A glutamate on a helix, with leucines and a tryptophan nearby, marks the site on our target, a Holliday junction DNA helicase RuvB C-terminal domain-containing protein from Hyphomicrobiales. The binder is a 124-residue nanobody. All structures and binding effects here are model predictions, not experimental findings.

Target sequence: MDLIRLDRRYLLLIAETFLGGPVGIETIAAALSEPRDAIEDIVEPYLLQQGFIQRTARGRILTEKAWSHLGLAAPASTSIQKRTQLY

Starting nanobody: QWQLVESGGGLVQAGGSLRLSCTASGRILSDSTTGWYRQTAGNEREWVAYISILGNTKYADSVKGRFTISRDNAKNTVYLQMNSLKPEDTAVYYCAASRRVGRNYRSASFYDSWGQGTPVTVSS

Here is the predicted structure of the unmutated complex.
Amino acid sequence: MDLIRLDRRYLLLIAETFLGGPVGIETIAAALSEPRDAIEDIVEPYLLQQGFIQRTARGRILTEKAWSHLGLAAPASTSIQKRTQLY
Amino acid sequence: QWQLVESGGGLVQAGGSLRLSCTASGRILSDSTTGWYRQTAGNEREWVAYISILGNTKYADSVKGRFTISRDNAKNTVYLQMNSLKPEDTAVYYCAASRRVGRNYRSASFYDSWGQGTPVTVSS
């Protein structure tokens, strides 16, 4: 039983494939092979509440808390600082 | 503190097969990028194969179609299945792992942990 929880798959996808984002919900849903509304309405509210992602004008990004939670080194040109106006 | 240990090397005739193993302690390989490198005497280490955290694989052109990288998360082990071996595949094989993600996985500096190596000799 090597299933990874959907919320962890979500975070790993953004980290590995999109280098922390930004990435749009349609792209995330397609890559996870899940319905968009399941991701937007069930997975993302928890991740937003926990401070693991932010929704920006250009899509979802991982926070520094998410990188630490995953045990990964954020890329050198971190996307987490690109949209400071969202604070 | 984590360590990578390779095993499965040895002597094999050309056309034969070997499966190398890389087992980690102190860290989980399913949360890491893992690669295989090889080195012949007098040369720099050559990238061979890579498996990403999500399980995407890439291979050097010289081994594509003959080698397969895979991961067994329950055993915390990454494998390199080497088929149709040629004398040119003779080398010391190293596994490497990293907390980094991205496209720089062919660079040795991408990896933050290395095994000690397992020698493979392919006789003609």

Numbering is sequential along each chain, without an antibody scheme, and residues belong to the binder unless marked as the target's. Initially, CDR1 reaches target Arg8, CDR2 meets the glutamate, target Glu16, and CDR3 lies against the loop around target Leu72. Each mutant is made from, and compared with, the best design so far.

Ile53 in CDR2 rests against target Leu12 and Leu72, and its backbone hydrogen-bonds to target Glu16. Does I53Q reduce predicted binding?

Result: Yes, predicted binding falls sharply, and the mutant has no reliable pose. Glutamine's polar amide is probably a poor partner for two leucines.

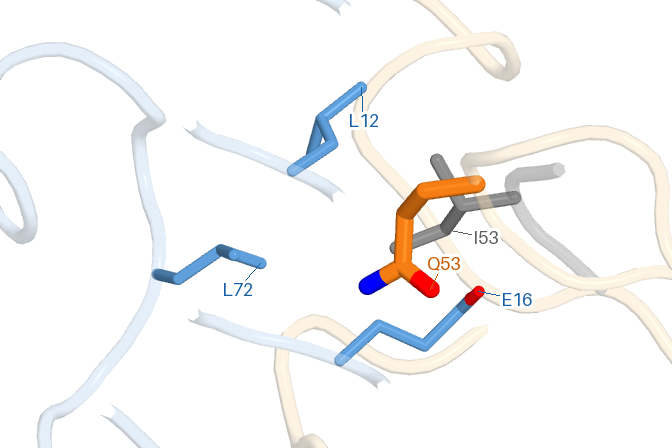
I53Q with target Leu12, Glu16 and Leu72; close-ups show the old side chain in gray, the new in orange and target residues in blue. These views use one predicted model apiece and draw its polar contacts as dashes; only those that persist from model to model count as bonds in the text.

Beside Ile53, Leu54 contacts target Leu12 and Glu16. In CDR3, Arg99 lies on target Leu72 and pairs backbones with target Ala73, while Val101 meets target Glu16 and Trp67. Is I53T with L54R, R99M and V101H a gain, a loss or neutral?

Result: A large predicted loss, with no dependable placement. Making three hydrophobic contact residues more polar is a plausible cause, though no single edit can be blamed.

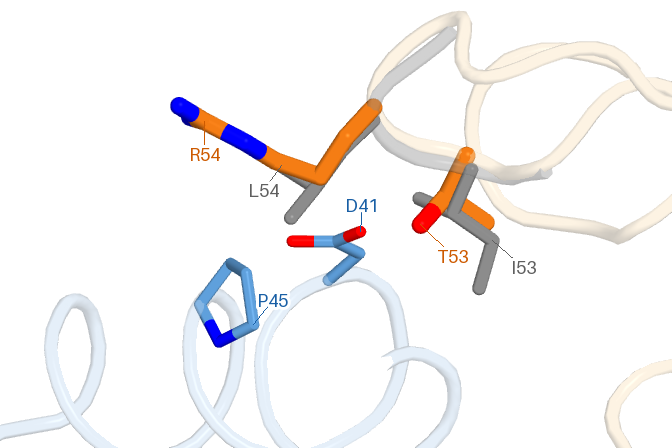
L54R and I53T with target Asp41 and Pro45, the old binder overlaid on the new pose.

Arg106 in CDR3 has no lasting contact with the target. Is R106D worth synthesizing for tighter binding?

Result: No, it is predicted to bind worse, and its pose is uncertain. Contacts do not explain this; the charge reversal might disturb the loop or the wider electrostatics.

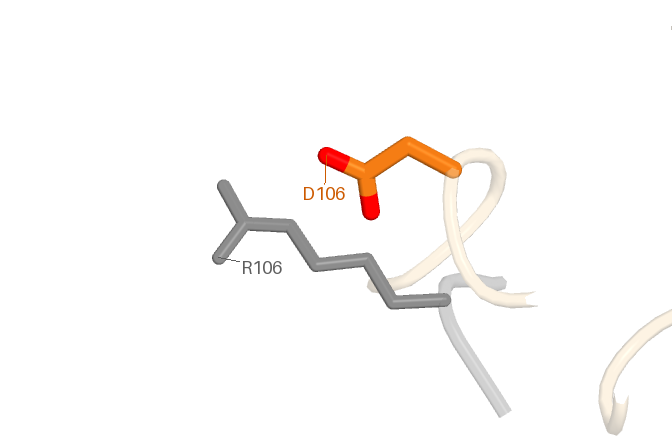
R106D, with no target residue close enough to draw.

Return to Ile53 and its partners, target Leu12 and Leu72. Does I53R weaken the modelled binding?

Result: Yes, modelled binding weakens and no clear pose emerges. Arginine has a hydrocarbon stem, but its charged tip probably suits this leucine patch poorly.

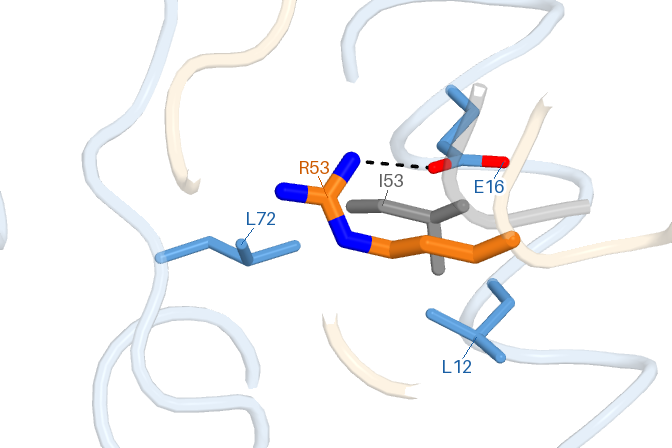
I53R with target Leu12, Glu16 and Leu72.

Asn56 in CDR2 only grazes target Glu16, whereas Arg99 holds target Leu72 and Ala73. Would you label N56M with R99G a gain, a loss or neutral?

Result: A predicted loss, without a settled pose. Glycine removes the side chain that covered target Leu72 and may loosen the backbone pairing, although N56M could contribute.

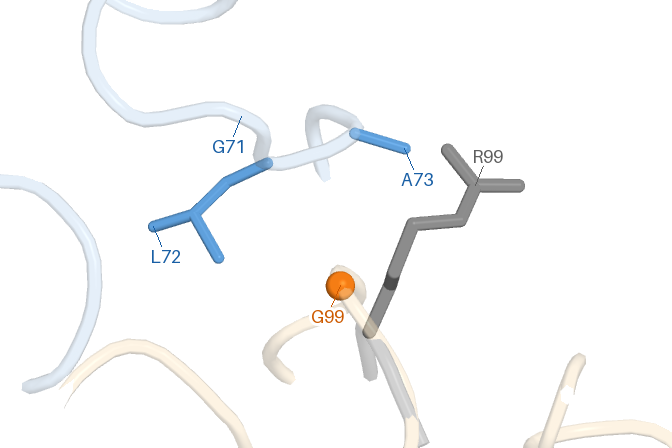
R99G with target Gly71, Leu72 and Ala73.

Asp31 in CDR1 forms a salt bridge with target Arg8, and Ser52 in CDR2 hydrogen-bonds to target Glu16. Thr33 in CDR1 and Tyr105 in CDR3 have no regular target partner. Is a mutant combining D31E, T33I, S52I and Y105L worth making for tighter binding?

Result: Yes, likely so. Predicted binding improves, and all four edits are carried forward. Ile52 now packs against target Glu16, which Ile33 brushes. Glu31 only skims target Arg8 and Leu72, and Leu105 stays out of steady contact. Nearby, Ile53 takes up packing on target Glu16 as Leu54 gives it up and reaches target Arg9, and Val101 adds target Pro75. Better packing around the glutamate may outweigh the lost polar contacts, but the credit belongs to the group.

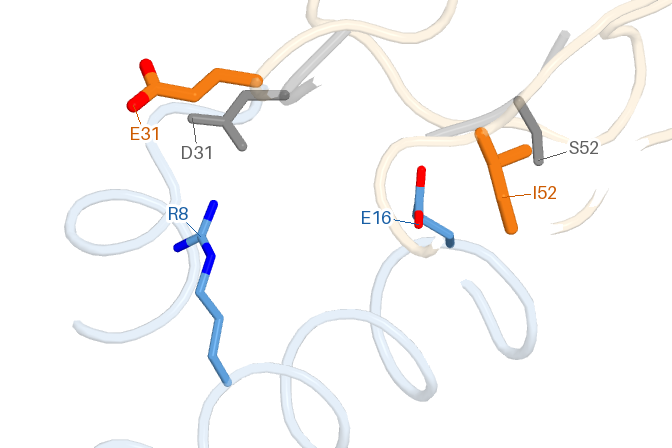
D31E and S52I with target Arg8 and Glu16.

In this design's CDR3, Gly102 lightly touches target Leu19 and Pro75, and Arg103 leans on target Leu19. Does G102P with R103K reduce predicted binding?

Result: Yes, the predicted drop is large, and the binder cannot be placed reliably. Proline may forbid a turn that glycine allows, or lysine may cover the leucine less well.

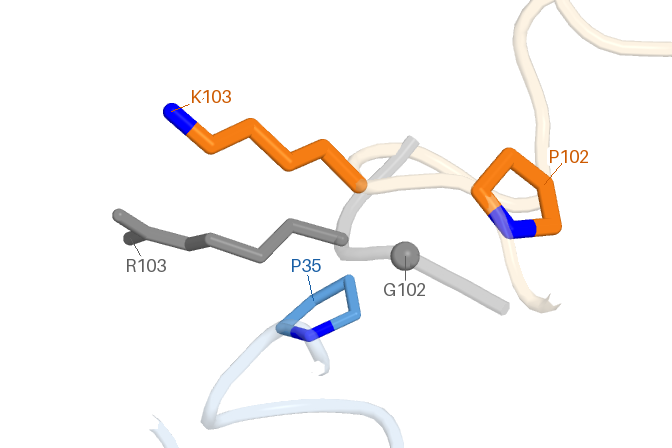
R103K and G102P with target Pro35, the old binder overlaid on the new pose.

Leu54 now nestles among target Arg9, Leu12 and Leu13, its backbone bonded to target Glu16. Is L54Q a gain, a loss or neutral?

Result: A large predicted loss, with no trustworthy pose. Glutamine is similar in size to leucine, which suggests that this face of the helix needs a nonpolar partner.

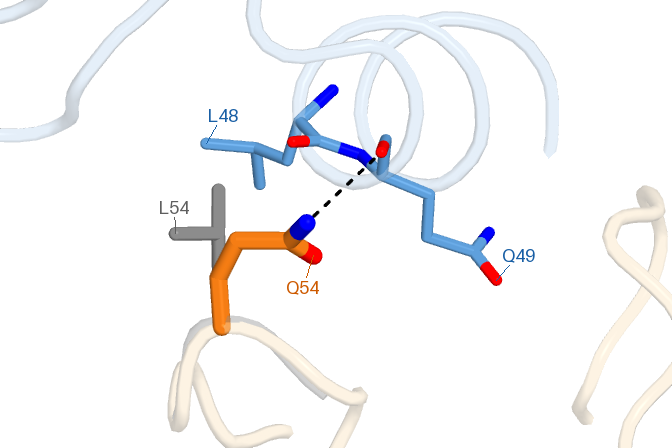
L54Q with target Leu48 and Gln49, the old binder overlaid on the new pose.

Val101 fits against target Glu16, Trp67 and Pro75, while Gly102 skirts target Leu19 and Pro75. If you want tighter binding, is V101M with G102L worth synthesizing?

Result: No, it is expected to bind far worse, and its placement is unresolved. Two larger side chains may crowd a stretch of CDR3 that lies close to the target.

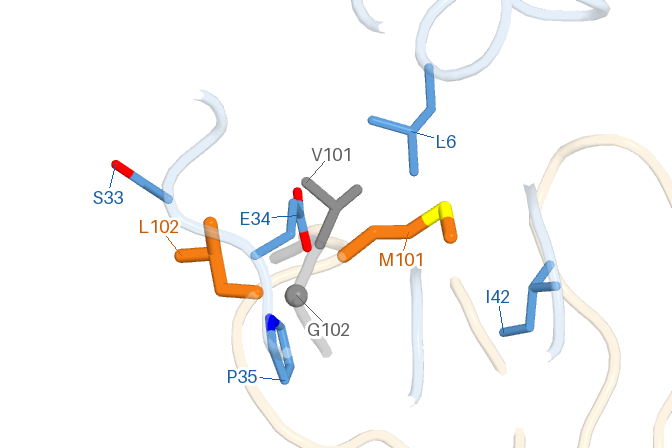
V101M and G102L with target Leu6, Ser33, Glu34, Pro35 and Ile42, the old binder overlaid on the new pose.

Ser32 in CDR1 makes no consistent contact with the target. Does S32Y reduce predicted binding?

Result: No, predicted binding increases, and S32Y joins the best design so far. Tyr32 has no steady contact either, but Arg99 firms up its packing on target Leu72, and Val101 gains a backbone-to-backbone hydrogen bond with target Ala73. The ring may act indirectly, supporting CDR3 against the target's loop.

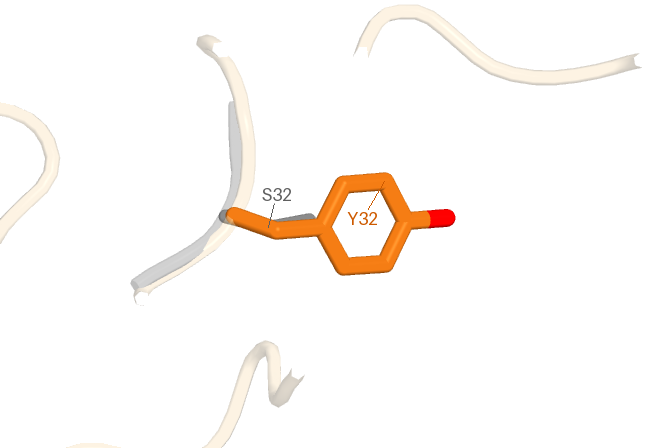
S32Y, with no target residue close enough to draw.

Ile52 covers target Glu16, and Ile53 contacts target Leu12, Glu16 and Leu72; Tyr32 and Arg106 lack stable target contacts. How would you label Y32S, I52S, I53L and R106V together: gain, loss or neutral?

Result: A large predicted loss. Leu53 keeps the same partners, Ser52 hydrogen-bonds to target Glu16, and Ser32 and Val106 find no steady partner. Glu31 gains a salt bridge to target Arg8, and Val101 reaches target Ala15 and Leu19. However, Leu54 loses target Arg9, and both CDR3 contacts that came with Tyr32 disappear. These may matter more than the additions, though the four edits cannot be separated.

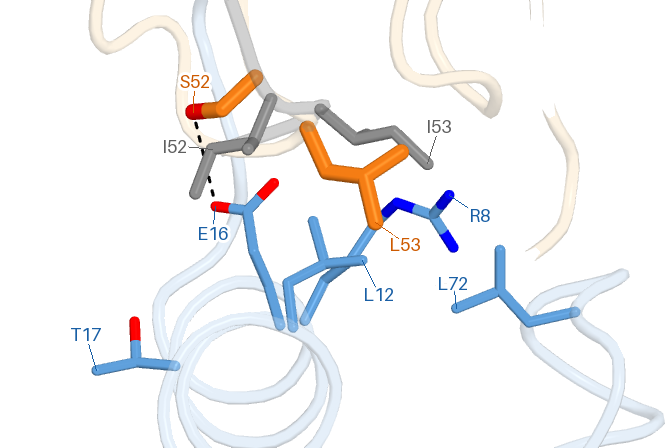
I53L and I52S with target Arg8, Leu12, Glu16, Thr17 and Leu72.

Arg99 stretches across target Leu72 and shares a backbone hydrogen bond with target Ala73. Is R99L worth making for tighter binding?

Result: No, predicted binding is far worse, with no convincing pose. Leucine could in principle pack on leucine, so arginine's reach or polar tip probably supplies something more.

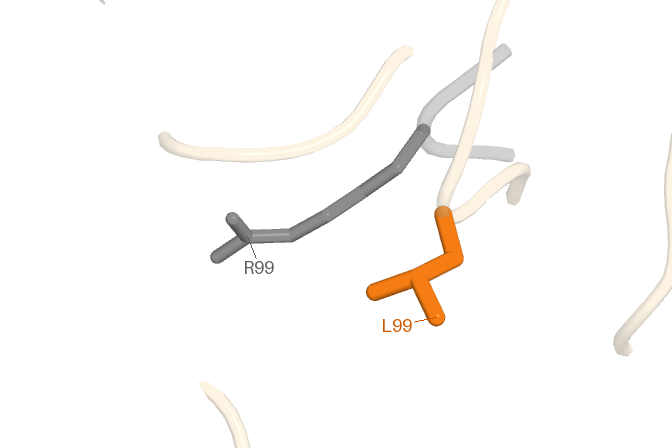
R99L, the old binder overlaid on the new pose, with no target residue close enough to draw.

Ile33 makes only glancing contact with target Glu16. Does I33E reduce computed binding?

Result: Yes, computed binding drops steeply and the pose becomes uncertain. A negative charge so near target Glu16 probably repels it, even from the edge of the interface.

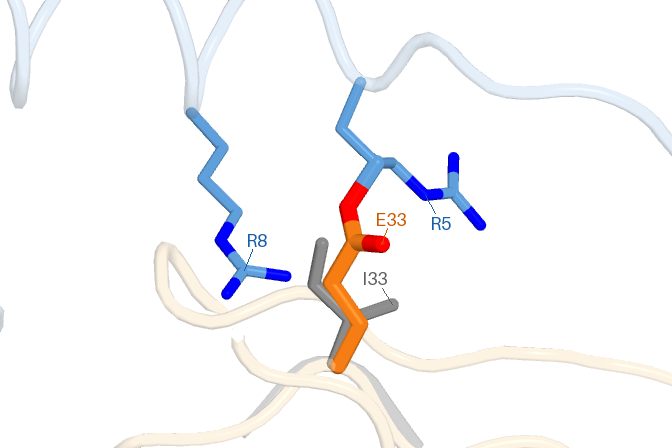
I33E with target Arg5 and Arg8, the old binder overlaid on the new pose.

Ile52 and Ile53 both press on target Glu16, and Ile53 also spans target Leu12 and Leu72. Is I52T with I53H a gain, a loss or neutral?

Result: A large predicted loss, lacking a reliable pose. Both replacements are more polar and likely erode CDR2's packing, although their separate costs are unknown.

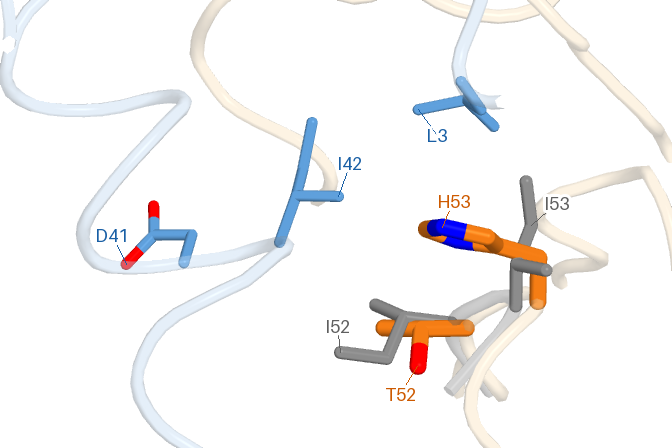
I53H and I52T with target Leu3, Asp41 and Ile42, the old binder overlaid on the new pose.

Ile52 offers target Glu16 an uncharged surface. Is the positively charged I52R worth synthesizing for tighter binding?

Result: No, it is predicted to bind far worse. Arg52 still packs against target Glu16 and hydrogen-bonds to that residue's backbone and to target Thr17, but forms no salt bridge. The contacts alone do not explain the drop; confining a long, charged side chain may cost more than these bonds repay.

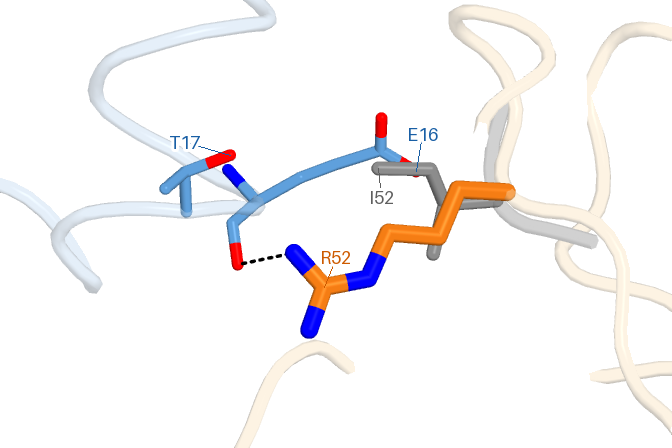
I52R with target Glu16 and Thr17.

Ile53 sits against target Leu12, Glu16 and Leu72, and Arg103 against target Leu19. Does I53R with R103Q reduce predicted binding?

Result: Yes, predicted binding falls greatly, leaving no clear pose. I53R was unfavorable alone in the starting design and probably is here too; the share due to R103Q is unknown.

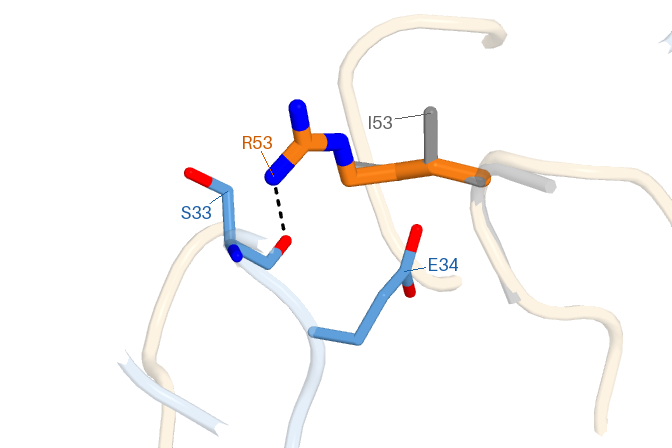
I53R with target Ser33 and Glu34, the old binder overlaid on the new pose.

In the best design so far, neither Glu31 in CDR1 nor Ser98 in CDR3 touches the target consistently. Is E31D with S98T a gain, a loss or neutral?

Result: A predicted gain, and both edits are kept. Asp31 just reaches target Arg8, and Thr98 has no steady contact, so contacts explain little. Branched threonine might steady the backbone beside Arg99, but neither edit is tested alone.

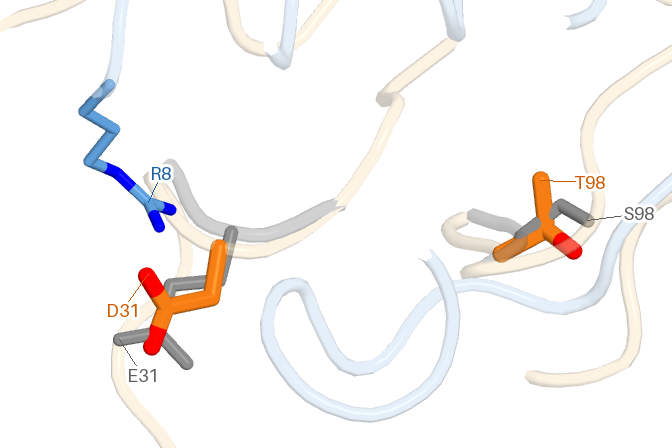
E31D and S98T with target Arg8.

This mutant is the overall best, with a confidently modelled interface and far better predicted binding than the start. It carries S32Y, T33I, S52I, S98T and Y105L, with position 31 back to aspartate.

Final sequence: QWQLVESGGGLVQAGGSLRLSCTASGRILSDYITGWYRQTAGNEREWVAYIIILGNTKYADSVKGRFTISRDNAKNTVYLQMNSLKPEDTAVYYCAATRRVGRNLRSASFYDSWGQGTPVTVSS

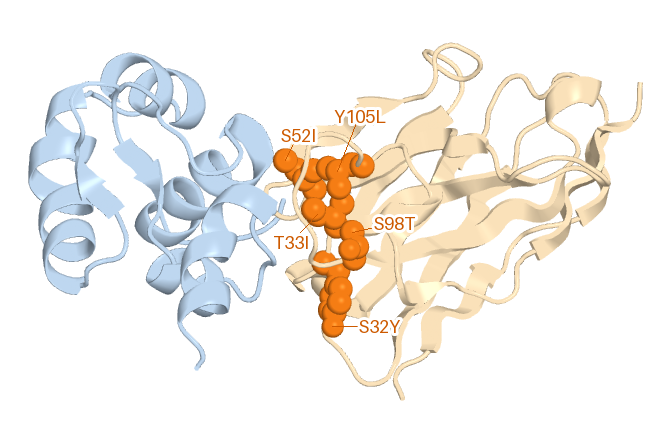
The whole final complex, with the target in pale blue, the binder in pale orange and side chains that differ from the start as orange spheres.

Against this target, the predictions favor a hydrophobic CDR2 whose backbone, at positions 53 and 54, supplies the hydrogen bonds to target Glu16. Ile52 packs against that glutamate, Ile53 bridges target Leu12 and Leu72, and Leu54 covers target Arg9, Leu12 and Leu13.

In CDR3 they favor a long, polar-tipped Arg99, which lies on target Leu72 and hydrogen-bonds to the backbone of target Gly71, and a compact Val101 against target Trp67 and Leu72. Both pair backbones with target Ala73. Flexible Gly102 follows, then Arg103 on target Leu19, while Tyr32 in CDR1 appears to help indirectly.

The predictions argue against polar or charged side chains at 53 and 54, arginine at 52, glutamate at 33, aspartate at 106, shorter side chains at 99 and, less certainly, added bulk or proline at 101 and 102. They favor preserving the packing and backbone pairing over trading them for an extra salt bridge or side-chain hydrogen bond.